How does a small helical protein hold on to a surface where greasy and charged side chains sit side by side? That was the problem posed by this site on a DNA recombination and repair protein Rad51-like C-terminal domain-containing protein. Its strands and loops offered leucines, valine, isoleucine, proline and tyrosine, interspersed with aspartates and threonines.

The target sequence: MKQTFDLDTMLFNLLKGSPEVVSEISGDVYSLGERPDDSQDEDIVVNSIDLTQEYLPQLGTSNVNIHVSDMEVQIKKKKQKKANRKRLKAISTIVLKTLKAAKFDGLAMVVTNQTVLNEPSLSQHYVNIRIDWIIH

The starting design, a 68-residue minibinder with two helices at the interface: DKELRKFLKQFIKDYKDFRKEYYKKLKEYKRGGGSGKERQKQFIELIKMKKRLKRMKRLIKLFKKQLQ

Structure prediction before any mutation:
Amino acid sequence: MKQTFDLDTMLFNLLKGSPEVVSEISGDVYSLGERPDDSQDEDIVVNSIDLTQEYLPQLGTSNVNIHVSDMEVQIKKKKQKKANRKRLKAISTIVLKTLKAAKFDGLAMVVTNQTVLNEPSLSQHYVNIRIDWIIH
Amino acid sequence: DKELRKFLKQFIKDYKDFRKEYYKKLKEYKRGGGSGKERQKQFIELIKMKKRLKRMKRLIKLFKKQLQ
Repeated sequence: MKQTFDLDTMLFNLLKGSPEVVSEISGDVYSLGERPDDSQDEDIVVNSIDLTQEYLPQLGTSNVNIHVSDMEVQIKKKKQKKANRKRLKAISTIVLKTLKAAKFDGLAMVVTNQTVLNEPSLSQHYVNIRIDWIIH
Repeated sequence: DKELRKFLKQFIKDYKDFRKEYYKKLKEYKRGGGSGKERQKQFIELIKMKKRLKRMKRLIKLFKKQLQ
């Protein structure tokens, strides 16, 4: 049986080991809690939130979060901070392609959801990509 | 991927086998009998098994879409 730490390592190695991903972002790939607190770089954070231990196959859930700093725009003579949708989409496209092409022995990884969320304390938005695992 | 299709077929079989076990235990529970503590354990297990069946069924649907 695997642990959530194993899922984190697998996602980290997949994304960090992808030249297309690493060359696209200004920052880096991290596990949860390892991203610098005040980073304004384009970063990717992986975090596995559950993995069943009672039955085989194991069923697990992970997040891949893509952080991008907001843009300053001027609307009605006021500077406002808005999501950088172009960068969020561009990075997400490459990450999704990498995740969907991944192959692991004896398991499957399925991308199951995508949403965009606000991180106002950092003036950032992030894309949350939800992954489900099936592990024999 | 031919290997992914083989994986999906095995997962569908795992789902059907688990579903059979769920219905067997559900039938046993509906017959009644046993202590209140035993019935409470049976009910909690049935809730867990039903939740797992729903999760497996959802994953089968999504997995099929990824193979399209």

Every structure and binding outcome here is a computational prediction, and none comes from an assay. Each mutant was built on the best design so far, the current lead, and compared with it.

The first mutation was F18R, on the binder's first helix, where Phe18 rested against the target's Tyr55. The binder's predicted grip loosened drastically. No reliable bound arrangement emerged, so there were no new contacts to inspect. A flexible, charged arginine was probably a poor substitute for a flat ring beside tyrosine.

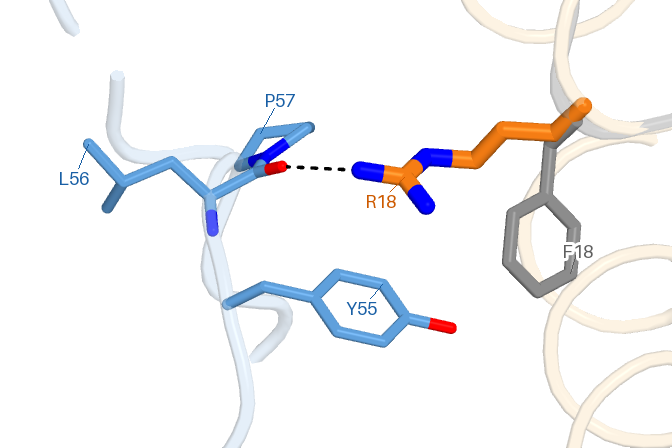
F18R near the target's Tyr55, Leu56 and Pro57, with the old side chain in gray, the new one in orange and target residues in blue. Dashes in these pictures mark polar contacts in a single prediction; only those that persist from model to model count as bonds in the text.

F11Y added a hydroxyl to the binder's Phe11, which lay against the target's Pro57, Leu59 and Ile134. Once it was made, the modelled interaction was severely undermined. This mutant could not be placed with confidence either. The hydroxyl may have been crowded, or stranded among nonpolar groups without a hydrogen-bonding partner.

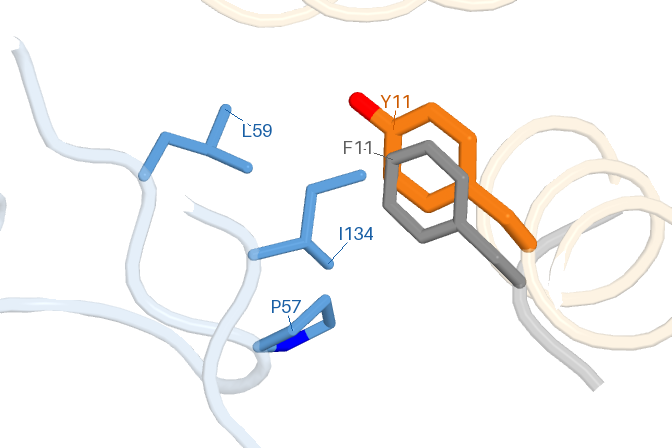
F11Y with the target's Pro57, Leu59 and Ile134.

On the second helix, F63M replaced a ring that touched the target's Ala108, Val110 and Ile134. The predicted verdict was an improved binder, and it became the current lead. Met63 kept Val110 and Ile134 but gave up Ala108, while the binder's Phe7 lost touch with the target's Gly106. Lost contacts do not explain a gain, though flexible methionine may have fitted the strands more comfortably.

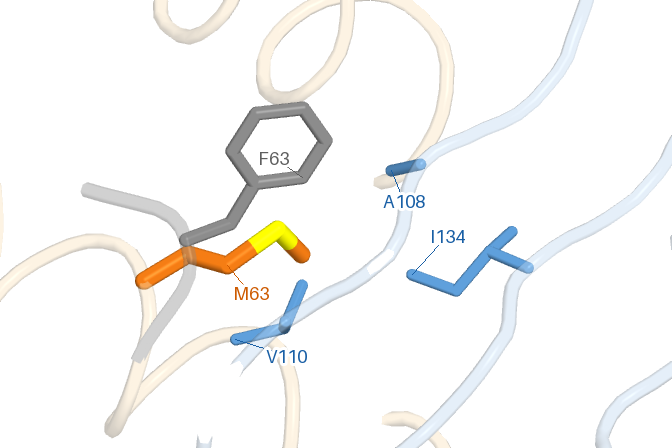
F63M with the target's Ala108, Val110 and Ile134.

Next came R52V. The binder's Arg52, on the second helix, lay along the target's Tyr55 and Leu59 and hydrogen-bonded to the backbone of its Leu56 and Pro57. Introduced into the current lead, the mutation produced a large loss in predicted binding. Valine only grazed Tyr55 and Leu59, and the binder's Met63 came away from the target's Ile134. Valine was probably too short to fill the space, and its side chain cannot donate a hydrogen bond.

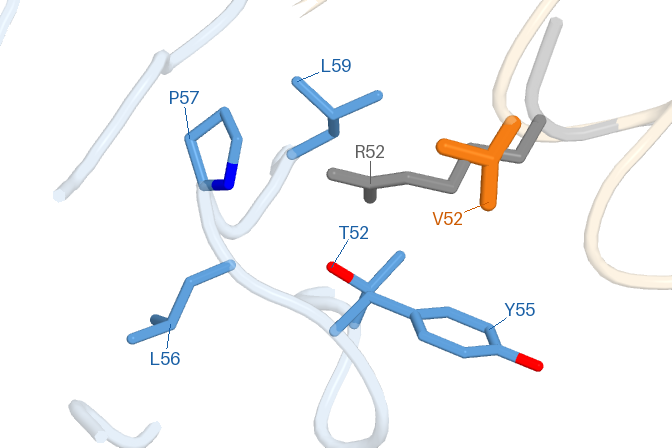
R52V with the target's Tyr55, Leu56, Pro57 and Leu59.

F7L and F11I arrived together on the first helix. The binder's Phe7 had covered the target's Leu107, Ala108, Ile134 and His136, and Phe11 its Pro57, Leu59 and Ile134. Here the pair lowered predicted binding. Leu7 reached only Ala108 and Ile11 only Ile134. The binder's Arg55 shifted its backbone hydrogen bond from the target's Gly60 to Leu59, and its Arg58 lost a salt bridge to the target's Asp132. The smaller side chains apparently covered too little surface, though the blame cannot be divided between them.

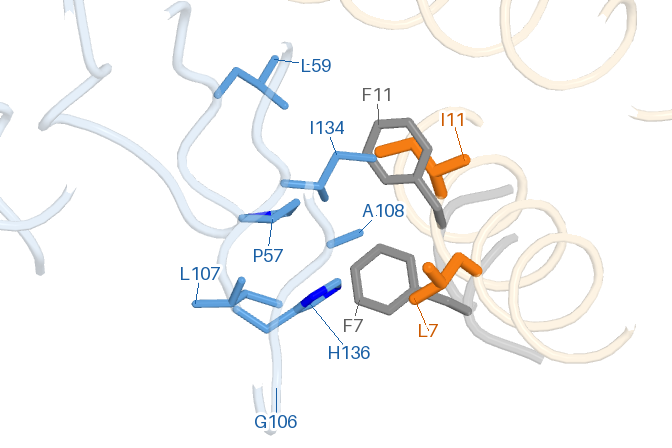
F7L and F11I with the target's Pro57, Leu59, Leu107, Ala108, Ile134 and His136.

R52H revisited the binder arginine that met the target's Tyr55, Leu59 and loop backbone. Judged against the current lead, its predicted hold was neither firmer nor looser, and it was not kept. Histidine preserved the packing and the hydrogen bond to the target's Pro57, though not the one to Leu56, while the binder's Glu45, Lys48 and Met49 picked up contacts with Tyr55. A ring bearing a hydrogen-bond donor seemed able to do arginine's job.

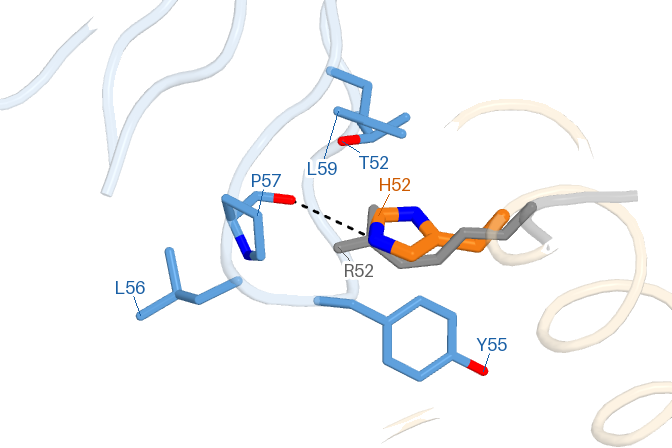
R52H with the target's Tyr55, Leu56, Pro57 and Leu59.

The binder was then altered by R52L and R55E, removing that same arginine and one a turn along the helix. Arg55 had formed a salt bridge with the target's Asp50, leaned on its Leu59, and hydrogen-bonded to its Thr61 and Gly60 backbone. The predicted grip became far weaker, and no trustworthy complex was found. Glutamate would be expected to repel Asp50, but this mutant alone could not separate that from the change at position 52.

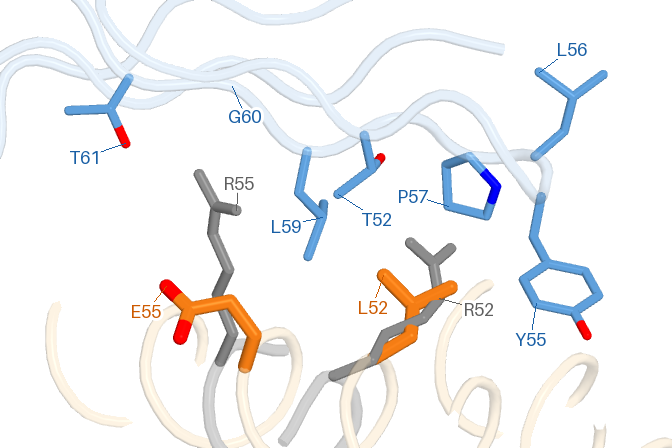
R52L and R55E with the target's Tyr55, Pro57, Leu59, Gly60 and Thr61.

F18I put a branched hydrocarbon in place of the binder ring beside the target's Tyr55. With it, the computed interaction was badly weakened. Ile18 made no lasting contact, and far along the interface the binder's Gln66 lost its hydrogen bond to the backbone of the target's Val111. Together with F18R, this suggested that the position needed phenylalanine's reach and flat face, and that hydrophobicity alone was insufficient.

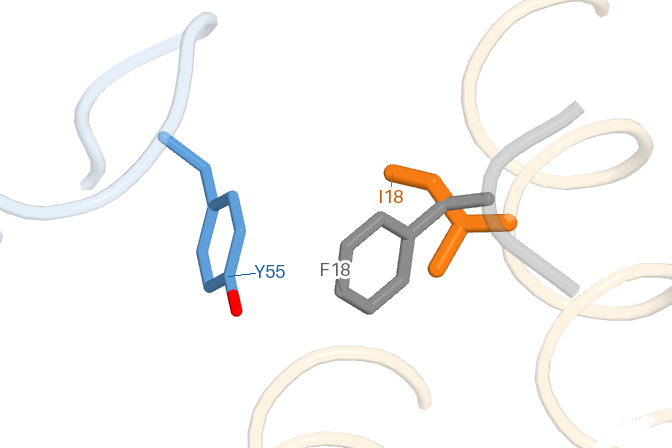
F18I with the target's Tyr55.

L62I moved a branch in the binder's Leu62, which sat against the target's Thr112 near the end of the second helix. This mutant was predicted to be a better binder and became the current lead, carrying F63M with it. Ile62 touched the same threonine, so the contacts left the gain unexplained. Its shape may simply have been a closer match.

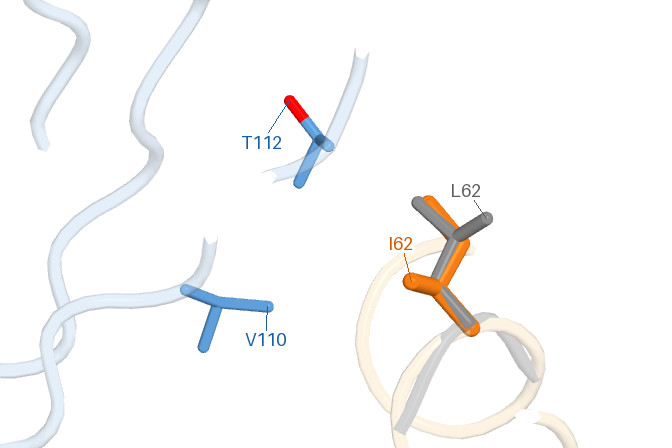
L62I with the target's Val110 and Thr112.

Q10K changed a first-helix glutamine that just brushed the target's His136. It produced no net change in predicted binding and was set aside. Lys10 settled more fully against the histidine, but this contact, probably at the rim of the interface, seemed to be worth little.

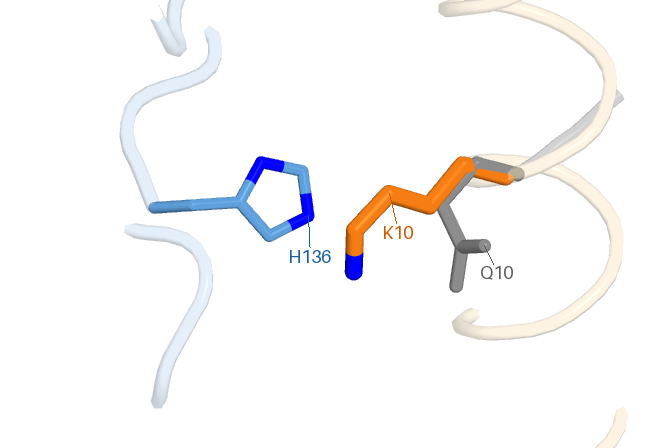
Q10K with the target's His136.

R52L was then tried alone, replacing the arginine that touched the target's Tyr55 and Leu59 and bonded to its Pro57 backbone. Here the mutation reduced predicted binding. Leucine kept the packing but lost the hydrogen bond. The series suggested that both mattered: histidine supplied both and held level, leucine supplied packing and fell back, and valine supplied little of either and fell far.

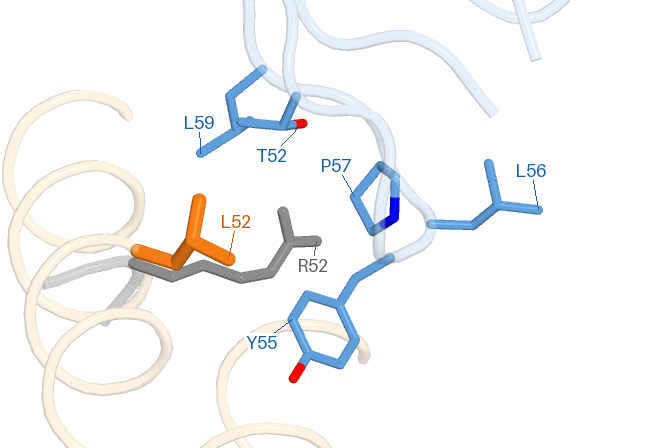
R52L with the target's Tyr55, Pro57 and Leu59.

Another mutant combined L4K with R52H. The binder's Leu4, early in the first helix, had no regular partner, while Arg52 still engaged the target's Tyr55, Leu59 and Pro57. The predicted hold was firmer than the current lead's, and both mutations were carried forward.

Lys4 hydrogen-bonded to the backbone of the target's Lys100, and His52 maintained arginine's contacts. The binder's Met49 gained contact with the target's Tyr55 and its Met56 with Pro57, although its Arg55 lost the bond to Gly60. The earlier neutral result for R52H pointed toward the lysine, but L4K was never tested alone, so the credit stays with the pair.

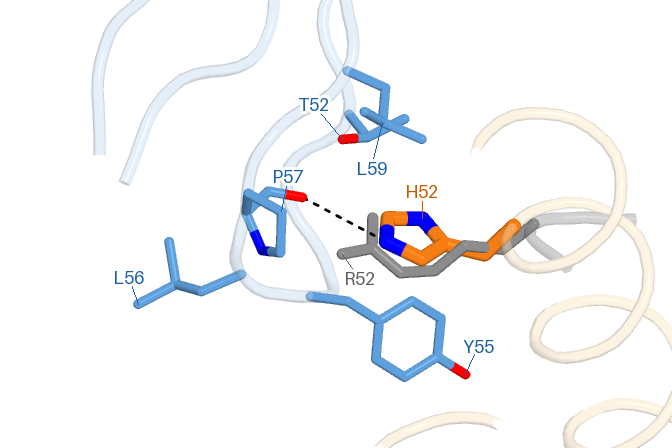
R52H, from the L4K and R52H mutant, with the target's Tyr55, Pro57 and Leu59.

L59Q altered the binder's own Leu59, a second-helix residue pressed against the target's Asp132 and Ile134. Its predicted grip slackened sharply. Gln59 touched Asp132 and hydrogen-bonded to it, but both it and the binder's Met63 lost Ile134. The new bond apparently could not pay for disturbing a hydrophobic patch.

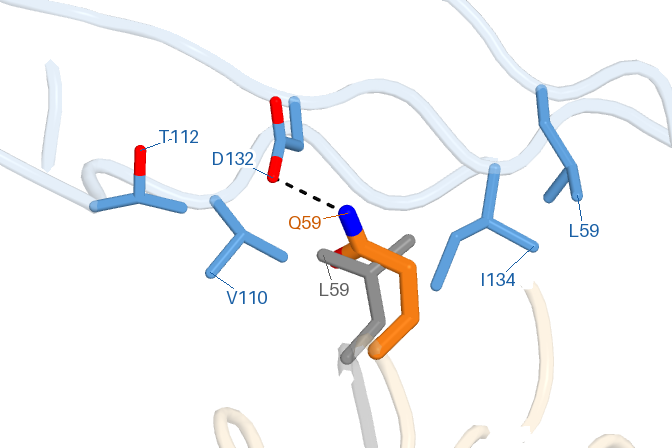
L59Q with the target's Val110, Asp132 and Ile134.

L59T put a shorter side chain in place of the same leucine, beside the target's Asp132 and Ile134. Once again, the modelled interaction was greatly undermined. Thr59 bonded to Asp132 and still touched Ile134, and the binder's Arg55 gained a bond to the backbone of the target's Leu59. Keeping a contact with Ile134 was therefore not enough. Both substitutions probably suffered from putting a polar group where leucine's nonpolar bulk fitted.

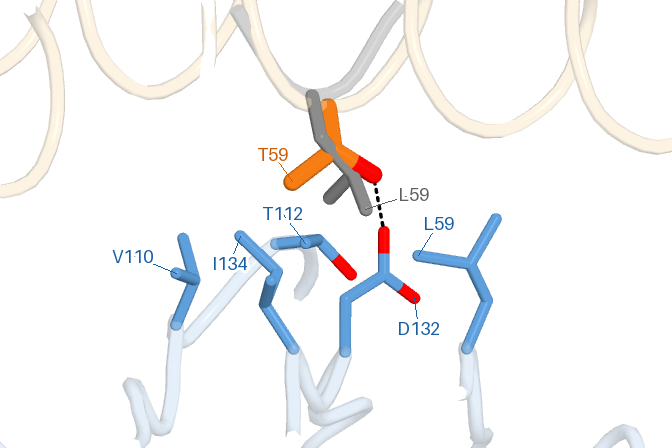
L59T with the target's Val110, Asp132 and Ile134.

K41R and F43Y changed second-helix residues that had no consistent contact with the target. The predicted verdict was an equivalent binder, and the current lead stayed. Neither new side chain engaged the target, which probably explained why an added hydroxyl was tolerated here, unlike at the binder's position 11.

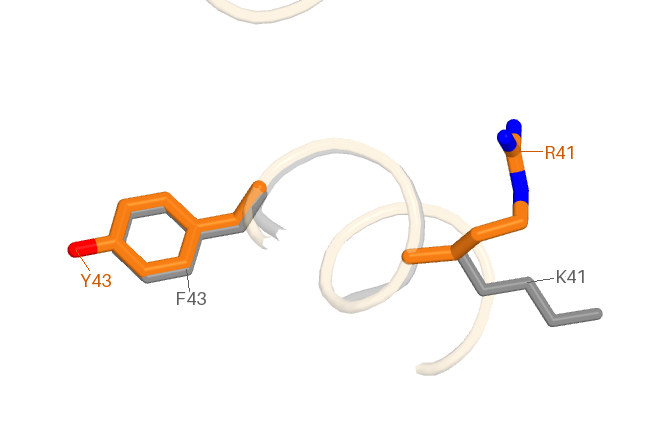
K41R and F43Y, with no target residue close enough to draw.

Q10K and F43Y were then paired, changing the binder glutamine that skimmed the target's His136 and the phenylalanine away from the interface. They left predicted binding essentially unchanged and were not retained. Lys10 only brushed His136 this time, and Tyr43 stayed clear, so the target probably sensed little difference.

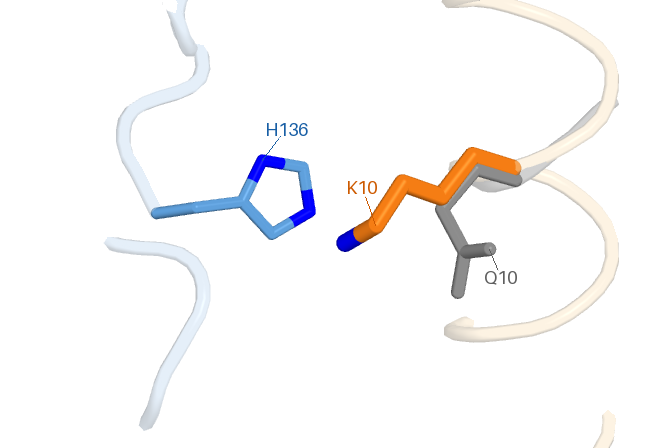
Q10K, from the Q10K and F43Y mutant, with the target's His136.

E21D shortened a first-helix glutamate that had no stable partner on the target. Predicted binding held steady, and the current lead remained. Asp21 found no partner either, and preserving the charge likely kept the effect small.

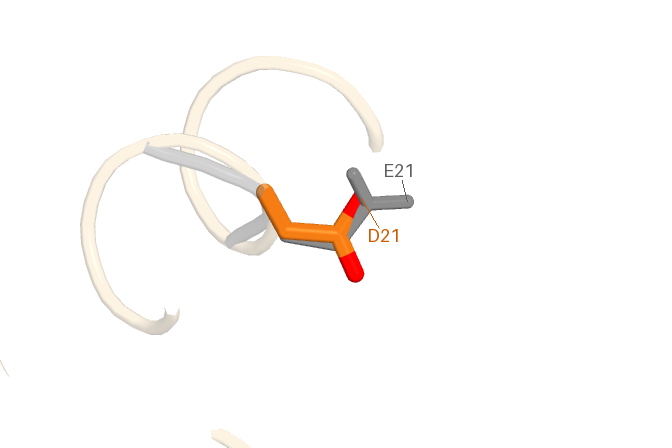
E21D, with no target residue close enough to draw.

K27R and R31K exchanged basic residues farther along the first helix, both clear of the target. The computed hold was no firmer or looser than the current lead's, and the pair was dropped. The replacements also stayed out of contact, presumably leaving the interface undisturbed.

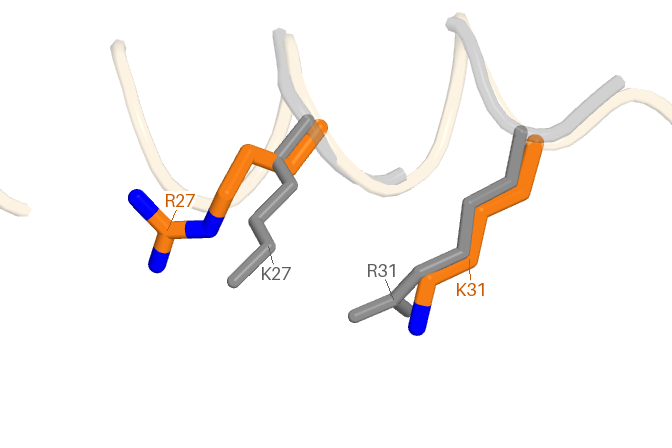
K27R and R31K, with no target residue close enough to draw.

The best design overall carried L4K, R52H, L62I and F63M. It was predicted to bind far better than the starting design, with a confidently modelled interface.

Its sequence: DKEKRKFLKQFIKDYKDFRKEYYKKLKEYKRGGGSGKERQKQFIELIKMKKHLKRMKRLIKIMKKQLQ

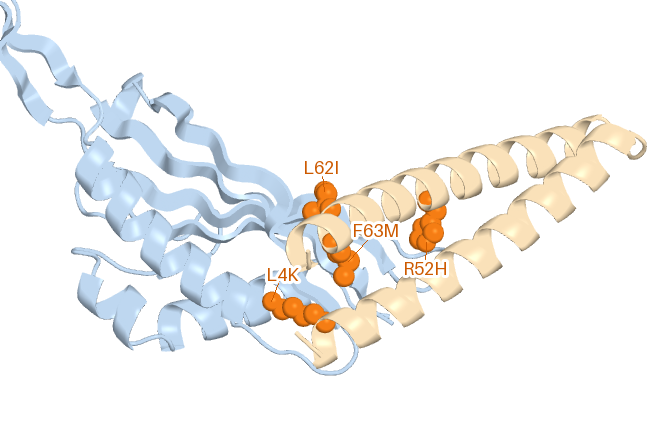
The whole final complex, with the target in pale blue, the binder in pale orange and side chains that differ from the start as orange spheres.

For this target, the predictions favored phenylalanines along the binder's first helix: Phe18 against the target's Tyr55, Phe11 over its Pro57, Leu59 and Ile134, and Phe7 beside its Ala108 and His136, though Phe7 was only changed together with Phe11. On the second helix, they favored nonpolar side chains of the right shape: leucine at 59 and methionine at 63 around the target's Ile134, and isoleucine at 62 against its Thr112.

Binder position 52 did best with histidine or arginine, which could both pack and bond to the target's Pro57 backbone. The best design also kept Arg55 and Arg58 opposite the target's Asp50 and Asp132 and added Lys4 near its Lys100 backbone, although none of these was tested in isolation.

The predictions argued against shrinking the first-helix rings, adding polarity at binder positions 11, 18 or 59, using a purely aliphatic residue at 52, and probably placing an acid at 55. Conservative swaps away from the interface made no appreciable difference.